# Substitutions in a nanobody against an NTP transferase domain-containing protein

The target was an NTP transferase domain-containing protein from Actinomycetota.

Target sequence: MTATEEIVGLVPAAGYATRLQPLASSKEVLEIRGRPVMSFLLDRMRLAGCSRIRITTRPEKTDVVEYARREGVEVVLAHPESVSDSLLAGLAGLPNDAVALVGFPDTIWEPDDGFVPLLAEIRAGADIVLGLFEVGEPERCDVVEVSPSGEVRRISVKPERAATNLTWGILAARVASLRGLAGWDEPGRYFDALAGTGTLRSLRLGGPYDDAGTPSALTRLASDRVYDETGRRDPA

Starting nanobody, numbered sequentially along the chain: QVQLQESGGGLVQAGGSLRLSCAASGSTLSGKLVGWYRQAPGKQREFVAISKSDLSSYAGSVKGRFTISRDNAKNTVYLQMNSLEPEDTAVYYCNVQRFLDDYWGQGTQVTVSA

A model of the two together, with the target as the first chain:
């Protein structure tokens, strides 16, 4: 482990908010409680020590580009056909031994220092570490099955019937290992192929995980209080 | 509810120092993510510094010159600003967040003259 290793945040922000149409602005910069939703992820990446953050987005999403410039975030302009393509575009030119932190720009989750333990696992020798959250709609997610010791056993991409309510929502990875996304349209399929090989670890982060990708989720996130003091969702 | 009050801004010559304070009421700062942001004339608000527990991170333009700290007994977060430059002229805002609870102060003006 070196004290000078480069840590880079990668944010796939090229998607259109088809579930939220019509919108006047991109979903990544929709305001939640007075700030762009992506700003929550940026703060979490900054807290983990990212010196560089890259957003992959489309040229026509000028609001995302302008926001990125204001935040000192690098912009990778692309027309990705998948989440894997978006992430791969963000890896361009990065050293193979750098560490990438990945999160989705329309999500809010706890703990807000959740990238820190993932980095610790990378520094302890892991190649890819998934941060796991409990979610309310697992059928819309990559569902992760883990052993009692935390080893990833299987990842099912948007299963019709979810075996668990655990999803990966963030990750840390060596850039070299994340390049293996080439040839996989969904990151979850790549990670499933790595299950049981020793290169993939996971950590349960325990806090809530929400996205602003649906009208119901956006309404929930805009509410004054959704979670209790422990970070658990109000049973409401 | 939670209220944040910044103080300590003012006019200072380049090369000088200021210490900003952000006092919180209505909730404790312990265990929360705190930050400083700034907005220069004609620009949008930008990140300056962020901290939780013993972790801290800084914008590249201020790293080495600014230090975020907190005093939990006084429920106050600080920004020590050294070696100030005219480009640091801005309104400085304190931010505190936990989960979806996101609070901002009213801001304090810092003006650095050449």
């Amino acid at each position: 482990m070196t004290a000078t290793e480069e840590i880079v945040g990668l944010v796939p922000a090229a998607g259109y908010a088809t579930r939220l149409q019509p919108l006047a602005s991109s979903k990544e910069v929709l305001e939640i409680r007075g700030r762009p939703v992506m700003s929550f992820l940026l703060d979490r990446m900054r807290l983990a020590g990212c010196s560089r953050i890259r957003i992959t987005t489309r040229p026509e999403k000028t609001d995302v580009v302008e926001y990125a410039r204001r935040e000192g975030v690098e912009v990778v302009l692309a027309h990705p056909e998948s989440v894997s393509d978006s992430l791969l575009a963000g890896l361009a030119g990065l050293p193979n031994d750098a560490v990438a932190l990945v999160g989705f720009p329309d999500t809010i989750w706890e703990p807000d220092d959740g990238f820190v333990p993932l980095l610790a696992e990378i520094r302890a020798g892991a190649d890819i570490v998934l941060g796991l959250f409990e979610v309310g709609e697992p059928e819309r997610c990559d569902v992760v099955e883990v052993s009692p010791s935390g080893e990833v056993r299987r990842i099912s991409v948007k299963p019709e019937r979810a075996a668990t309510n655990l999803t990966w929502g963030i990750l840390a990875a060596r850039v070299a290992s994340l390049r293996g996304l080439a040839g996989w349209d969904e990151p979850g399929r790549y990670f499933d192929a790595l299950a049981g090989t020793g290169t993939l670890r996971s950590l349960r982060l325990g806090g809530p995980y929400d996205d602003a990708g649906t009208p119901s989720a956006l309404t929930r996130l805009a509410s004054d209080r959704v979670y209790d003091e422990t970070g658990r969702r109000d049973p409401a | 509810q939670v209220q944040l009050q910044e103080s300590g801004g003012g006019l200072v010559q380049a090369g000088g120092s200021l210490r900003l304070s952000c006092a919180a009421s209505g909730s404790t700062l312990s265990g929360k993510l705190v930050g400083w942001y700034r907005q220069a004339p004609g620009k949008q608000r930008e990140f300056v510094a962020i901290s939780k527990s013993d972790l801290s991170s800084y914008a590249g333009s201020v790293k080495g010159r600014f230090t975020i700290s907190r005093d939990n007994a006084k429920n106050t977060v600080y920004l020590q600003m050294n070696s100030l430059e005219p480009e640091d002229t801005a309104v400085y805002y304190c931010n505190v967040q936990r989960f979806l609870d996101d609070y901002w102060g009213q801001g304090t003006q810092v003006t650095v003259s050449a």

All structures and outcomes here were computed, and none was confirmed by experiment.

## L33F/R98A

There was reason to expect that L33F/R98A made binding much weaker. In the starting design, L33 in CDR1 rested against target L47 and D112, while R98 in CDR3 formed a salt bridge with target E229. The variant could not be placed reliably on the target. Crowding by the aromatic ring and loss of the positive charge were both plausible causes, but their effects could not be separated. The starting sequence remained the working design.

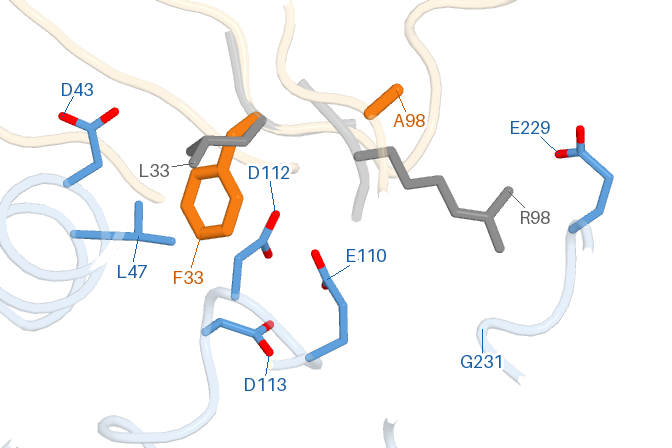
L33F/R98A laid onto the earlier pose near target L47, D112 and E229, with old side chains gray, new ones orange and target residues blue. Dashes in these pictures mark polar contacts in a single prediction; only those that persist from model to model count as bonds in the text.

## D102S

For D102S, the predicted consequence for complex formation was essentially no difference. The CDR3 aspartate had touched target R35 and F40 and formed a salt bridge with R35. Serine kept only an uncharged contact with R35, suggesting that the bridge contributed little in this setting, as often happens when water competes for charged groups. The substitution was not kept.

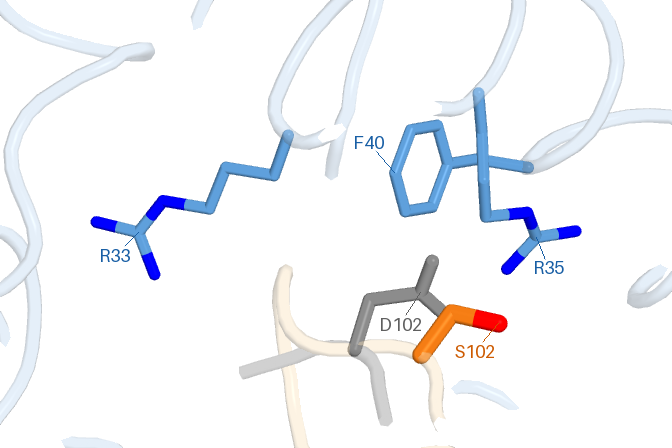
D102S beside target R33, R35 and F40.

## L55N

With the working design as the baseline, L55N sharply lowered predicted affinity. This CDR2 leucine had lain against target L47, and with asparagine there the complex had no dependable arrangement. The two side chains are similar in size, so the likely cost was putting a polar amide against a hydrophobic partner. Leucine stayed.

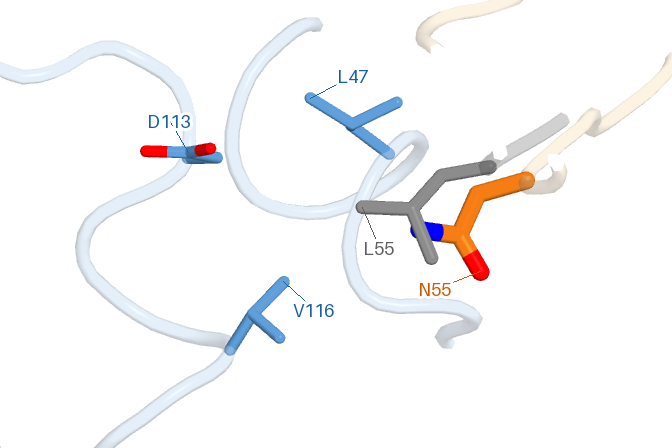
L55N near target L47, D113 and V116.

## D102E

D102E was expected to make binding neither stronger nor weaker. Glutamate preserved the salt bridge to target R35 but gave up target F40, which binder L100 picked up. Elsewhere, packing was lost between binder L33 and target D112, and between binder K52 and target D113. These changes appeared to offer no net benefit, and the working design retained aspartate.

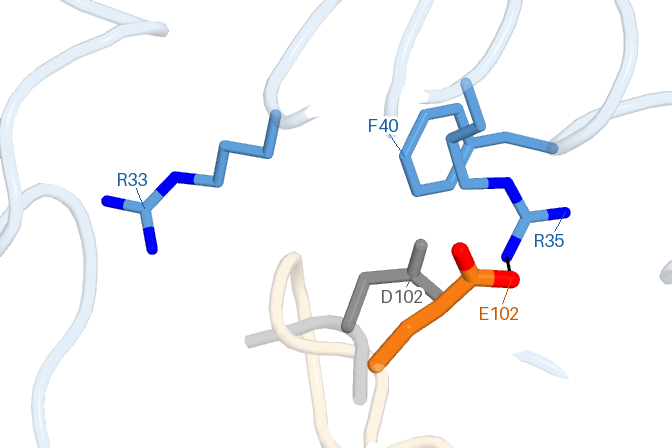
D102E with target R33, R35 and F40.

## K52P/L55I

The computed consequence of K52P/L55I for complex formation was a large loss. Both CDR2 residues had touched target L47, and K52 also formed salt bridges with target D112 and D113. No trustworthy pose emerged for the variant. Proline removes the charge and constrains the backbone, while isoleucine moves a branch closer to the main chain, so either could have been responsible. The pair was discarded.

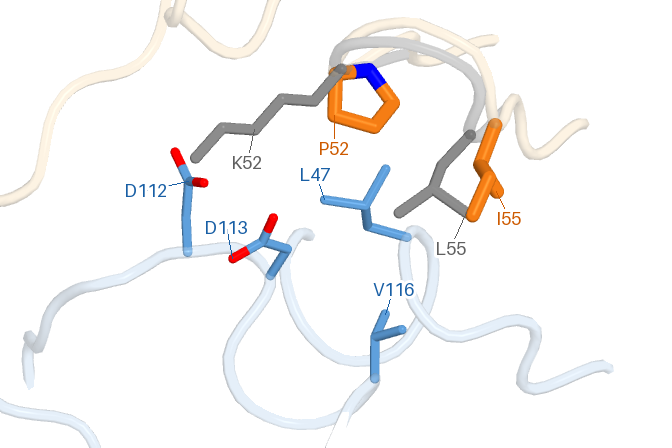
K52P/L55I laid onto the earlier pose, with target L47, D112, D113 and V116.

## S57N

Relative to the working design, S57N raised predicted affinity. Serine at this CDR2 position had made a hydrogen bond to the backbone of target R46. Asparagine kept that bond, added another to the backbone of target C50 and settled against R46, although binder I50 lost touch with target L47. The longer side chain, whose amide can both donate and accept hydrogen bonds, probably matched this stretch of backbone better. The variant became the working design.

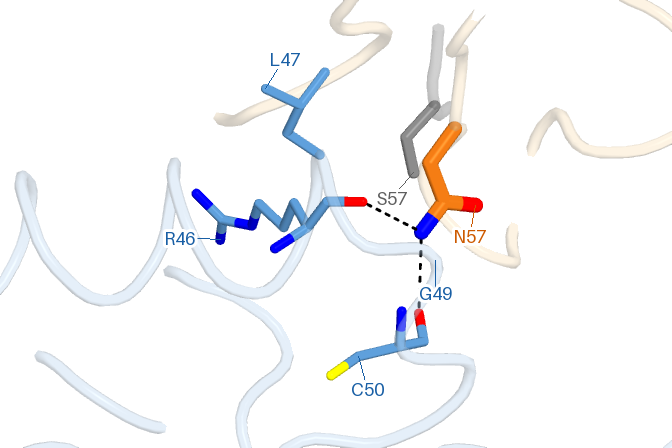
S57N alongside target R46, L47, G49 and C50.

## L33V/K52R

There was reason to expect much weaker binding from L33V/K52R. Binder L33 and K52 had shared the patch formed by target L47, D112 and D113, and the variant's position on the target was uncertain. Both substitutions preserve chemical class, but valine is shorter than leucine, and arginine ends in a broader group than lysine. Shape may therefore have mattered at one or both sites. Neither change was carried forward.

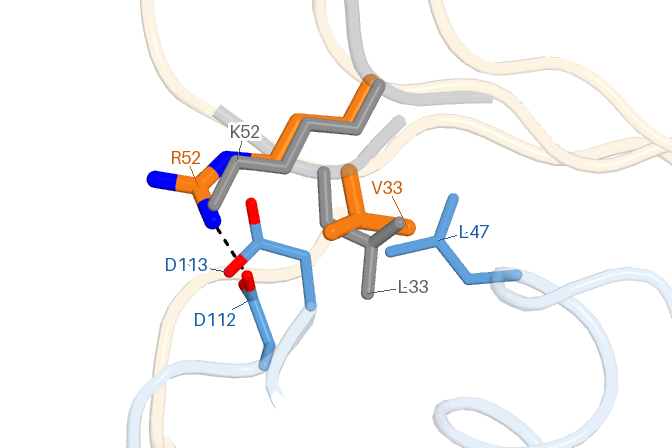
L33V/K52R near target L47, D112 and D113.

## D102E in the presence of N57

On this background, the modelled effect of D102E on complex formation was a gain. Glutamate maintained the salt bridge to target R35 and added packing against it. The binder shifted, and its D101 formed a salt bridge with target R33, while its L33 lost target D112 and its K52 lost target D113.

The longer acid may have suited a pose that brought CDR3 against the target's arginines. The same substitution had been neutral before S57N, showing that an effect can depend on the rest of the sequence. E102 joined the working design.

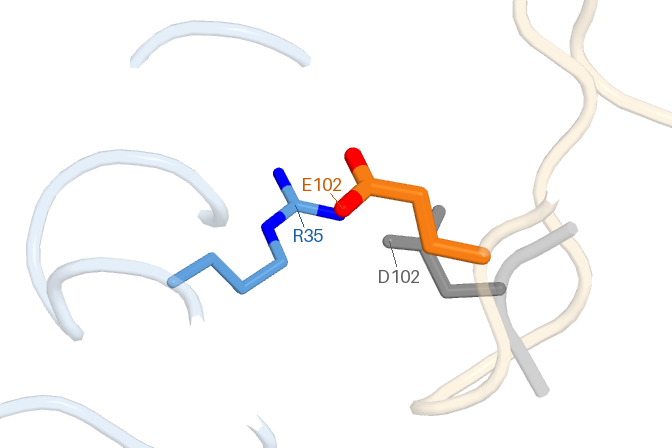
D102E next to target R35.

## L33I/R98K

Compared with the working design, L33I/R98K increased computed affinity. Binder L33 had been touching only target L47, whereas isoleucine also reached target D112, and binder K52 recovered its salt bridge to target D113. R98 had merely grazed target D228, and lysine found no lasting partner. The contacts pointed toward a better fit at position 33, but neither substitution was tested alone. Both were kept.

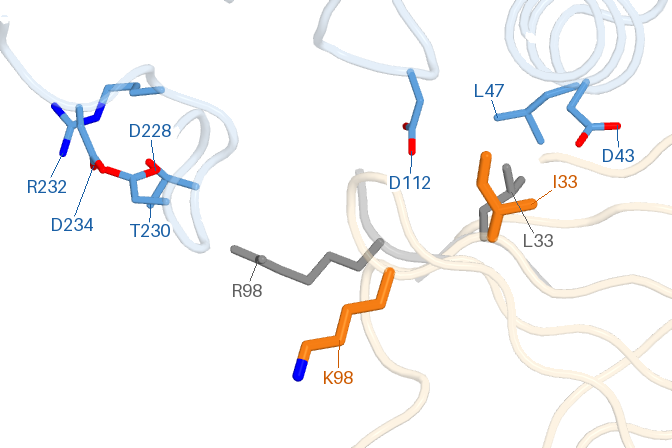
L33I/R98K with target residues including L47, D112 and D228.

## K52H/Q97W

K52H/Q97W was expected to weaken binding greatly. K52 had paired with target D112 and D113, and Q97 in CDR3 had hydrogen-bonded to target R35 and D43. The variant gave no reliable pose. Histidine is shorter than lysine and mostly uncharged, and tryptophan brings a bulky ring to a polar site, so either could have disrupted the interface. The working design was unchanged.

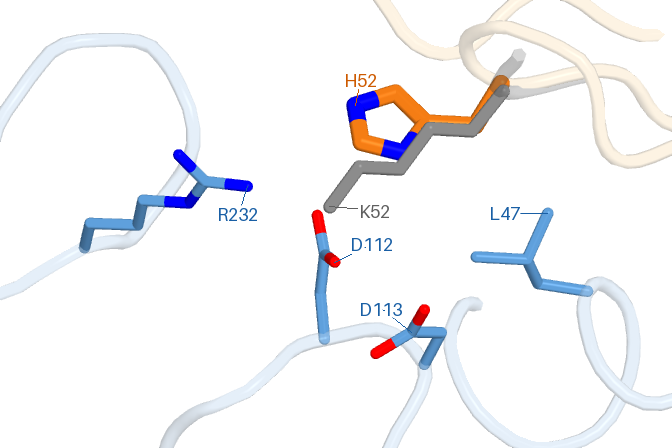
K52H near target L47, D112, D113 and R232.

## S56T

S56T made no appreciable difference to predicted complex formation. Neither serine nor threonine at this CDR2 position contacted the target consistently, so the added methyl group presumably had little to act on, despite lying between the interface residues L55 and N57 of the binder. Serine was retained.

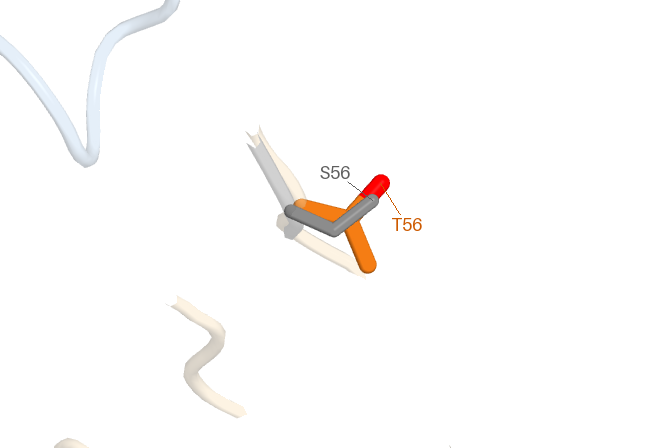
S56T, with no target residue close enough to be drawn.

## I50Q/S51W

Against the working design, I50Q/S51W greatly reduced modelled affinity. In CDR2, I50 had packed against target D43 and R46, while S51 just brushed target L47. The variant adopted a different pose, with Q50 against target D185 and W51 lacking a stable contact. Losing a hydrophobic side chain, adding a large one beside it, or both may have spoiled the original fit. The variant was set aside.

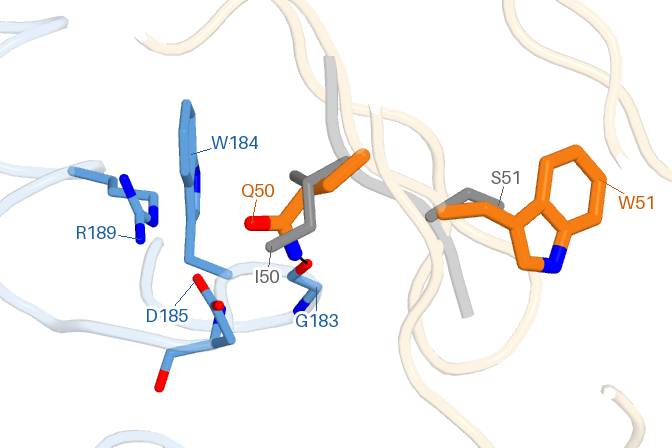
I50Q/S51W, with the old binder laid onto the variant's pose near target G183, W184, D185 and R189.

## S53G/Q97R

There was reason to expect that S53G/Q97R made binding stronger. Position 53 in CDR2 had no persistent target contact before or after. At position 97, glutamine's hydrogen bonds to target R35 and D43 gave way to packing against both and a salt bridge with D43, while framework Y37 of the binder lost its hydrogen bond to D43.

The new bridge may have outweighed both that loss and the repulsion from nearby target R35, though an effect of glycine on the loop could not be excluded. Both substitutions entered the working design.

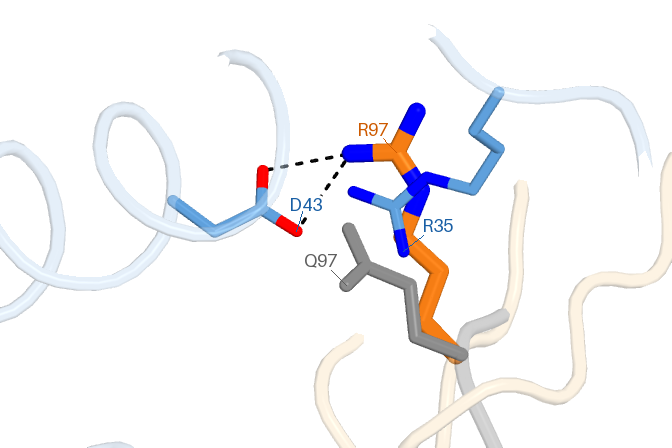
Q97R with target R35 and D43.

## I50V/L55I

For I50V/L55I, the predicted result was a large loss in complex formation. Binder I50 had touched target D43, R46 and L47, but the smaller valine reached only L47. I55 kept leucine's partners, target L47 and V116. Binder N57 lost its hold on target R46 and C50 and bonded to the backbone of L47 instead. Together, these modest changes in shape seemed to have unsettled CDR2, and they were not adopted.

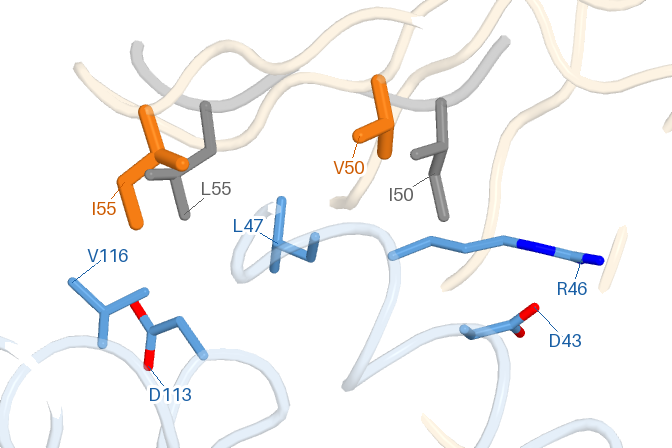
I50V/L55I among target D43, R46, L47 and V116.

## S51V/L100A

With the working design as the baseline, S51V/L100A lowered predicted affinity. Position 51 remained in marginal contact with target L47. In CDR3, L100 had nestled among target R33, F40, I108 and Y227, of which alanine retained only R33. The lost hydrophobic packing was the likelier cause, and a new backbone hydrogen bond from binder F99 to target R35 apparently did not compensate. The valine's share was unknown, and both changes were dropped.

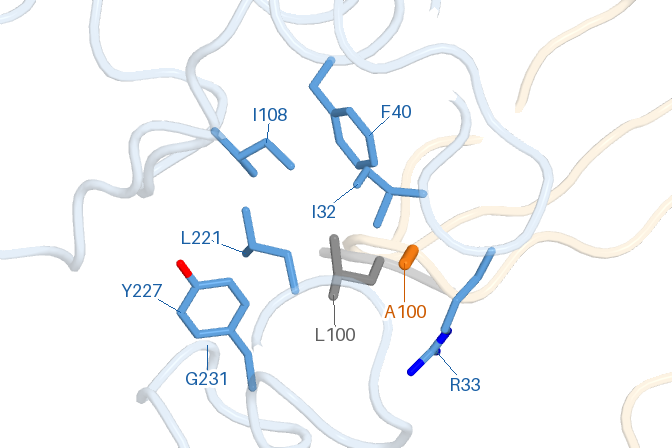
L100A with target residues including R33, F40, I108 and Y227.

## L55F/E102V

Much weaker binding was expected from L55F/E102V. Phenylalanine kept leucine's contact with target L47 but lost target V116. Valine still touched target R35 but could not form glutamate's salt bridge, and binder R97 stopped packing against R35. Binder Y37 gained a hydrogen bond to target E71. This variant alone could not show which substitution cost more, and the working design stood.

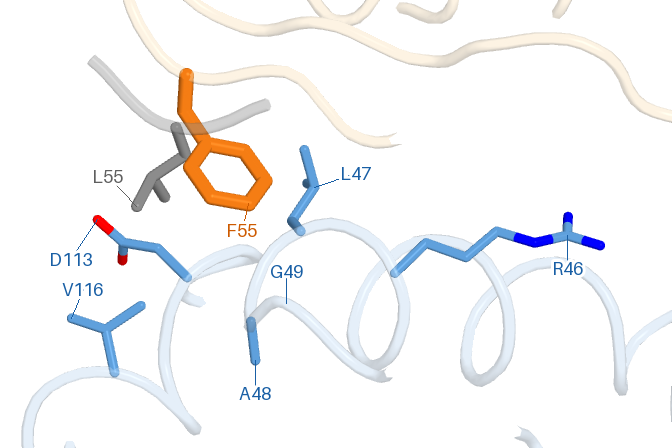
L55F, from L55F/E102V, near target R46, L47, D113 and V116.

## L55F

On its own, L55F brought a large computed loss in complex formation. The ring again touched target L47 without engaging V116, and the pose shifted, with binder F99 gaining a backbone hydrogen bond to target R35. Phenylalanine was thus enough to do the damage even with E102 intact. Taken with L55N, this suggested that the site needed leucine's shape as well as its hydrophobicity. L55 was retained.

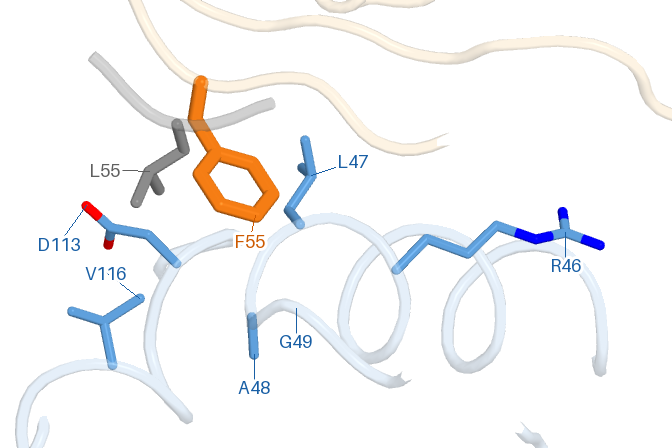
L55F alone near target R46, L47, D113 and V116.

## The final design: L33I/S53G/S57N/Q97R/R98K/D102E

The best design overall was the one reached with S53G/Q97R. It was predicted to bind far better than the starting nanobody, and its interface was modelled with confidence.

Final sequence: QVQLQESGGGLVQAGGSLRLSCAASGSTLSGKIVGWYRQAPGKQREFVAISKGDLSNYAGSVKGRFTISRDNAKNTVYLQMNSLEPEDTAVYYCNVRKFLDEYWGQGTQVTVSA

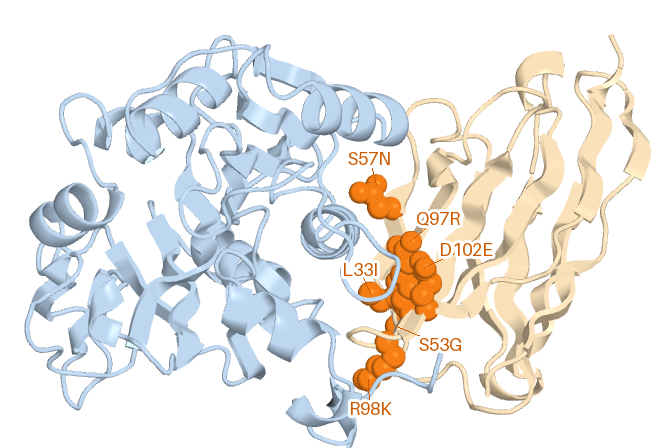
The whole final complex, with the target pale blue, the binder pale orange and side chains that differ from the start as orange spheres.

## What this target wants from a binder

The predictions favored closely fitted aliphatic side chains around target L47, supplied by binder I33, I50 and L55, with L55 also reaching target V116. Beside this patch, they favored asparagine at binder position 57 for the backbone of target R46 and C50, and lysine at 52 for target D112. Binder framework residues Q44 and F47 touched target R70 and R46, respectively, but were never varied.

In CDR3, the favored design placed large hydrophobic residues, F99 and L100, against target I108 and Y227, with L100 also covering target F40. It matched charges through binder R97 with target D43 and binder E102 with target R35, although glutamate helped only once N57 was present. Binder positions 53, 56 and 98 ended with no steady role in the interface.

The clearest things to avoid were a polar amide or an aromatic ring at binder position 55. The predictions also disfavored every variant that replaced I50 or K52, shortened L100, put phenylalanine or valine at 33, or put tryptophan at 97, though these warnings came from paired substitutions. Around target L47, even pairs of chemically conservative changes could carry a large predicted cost.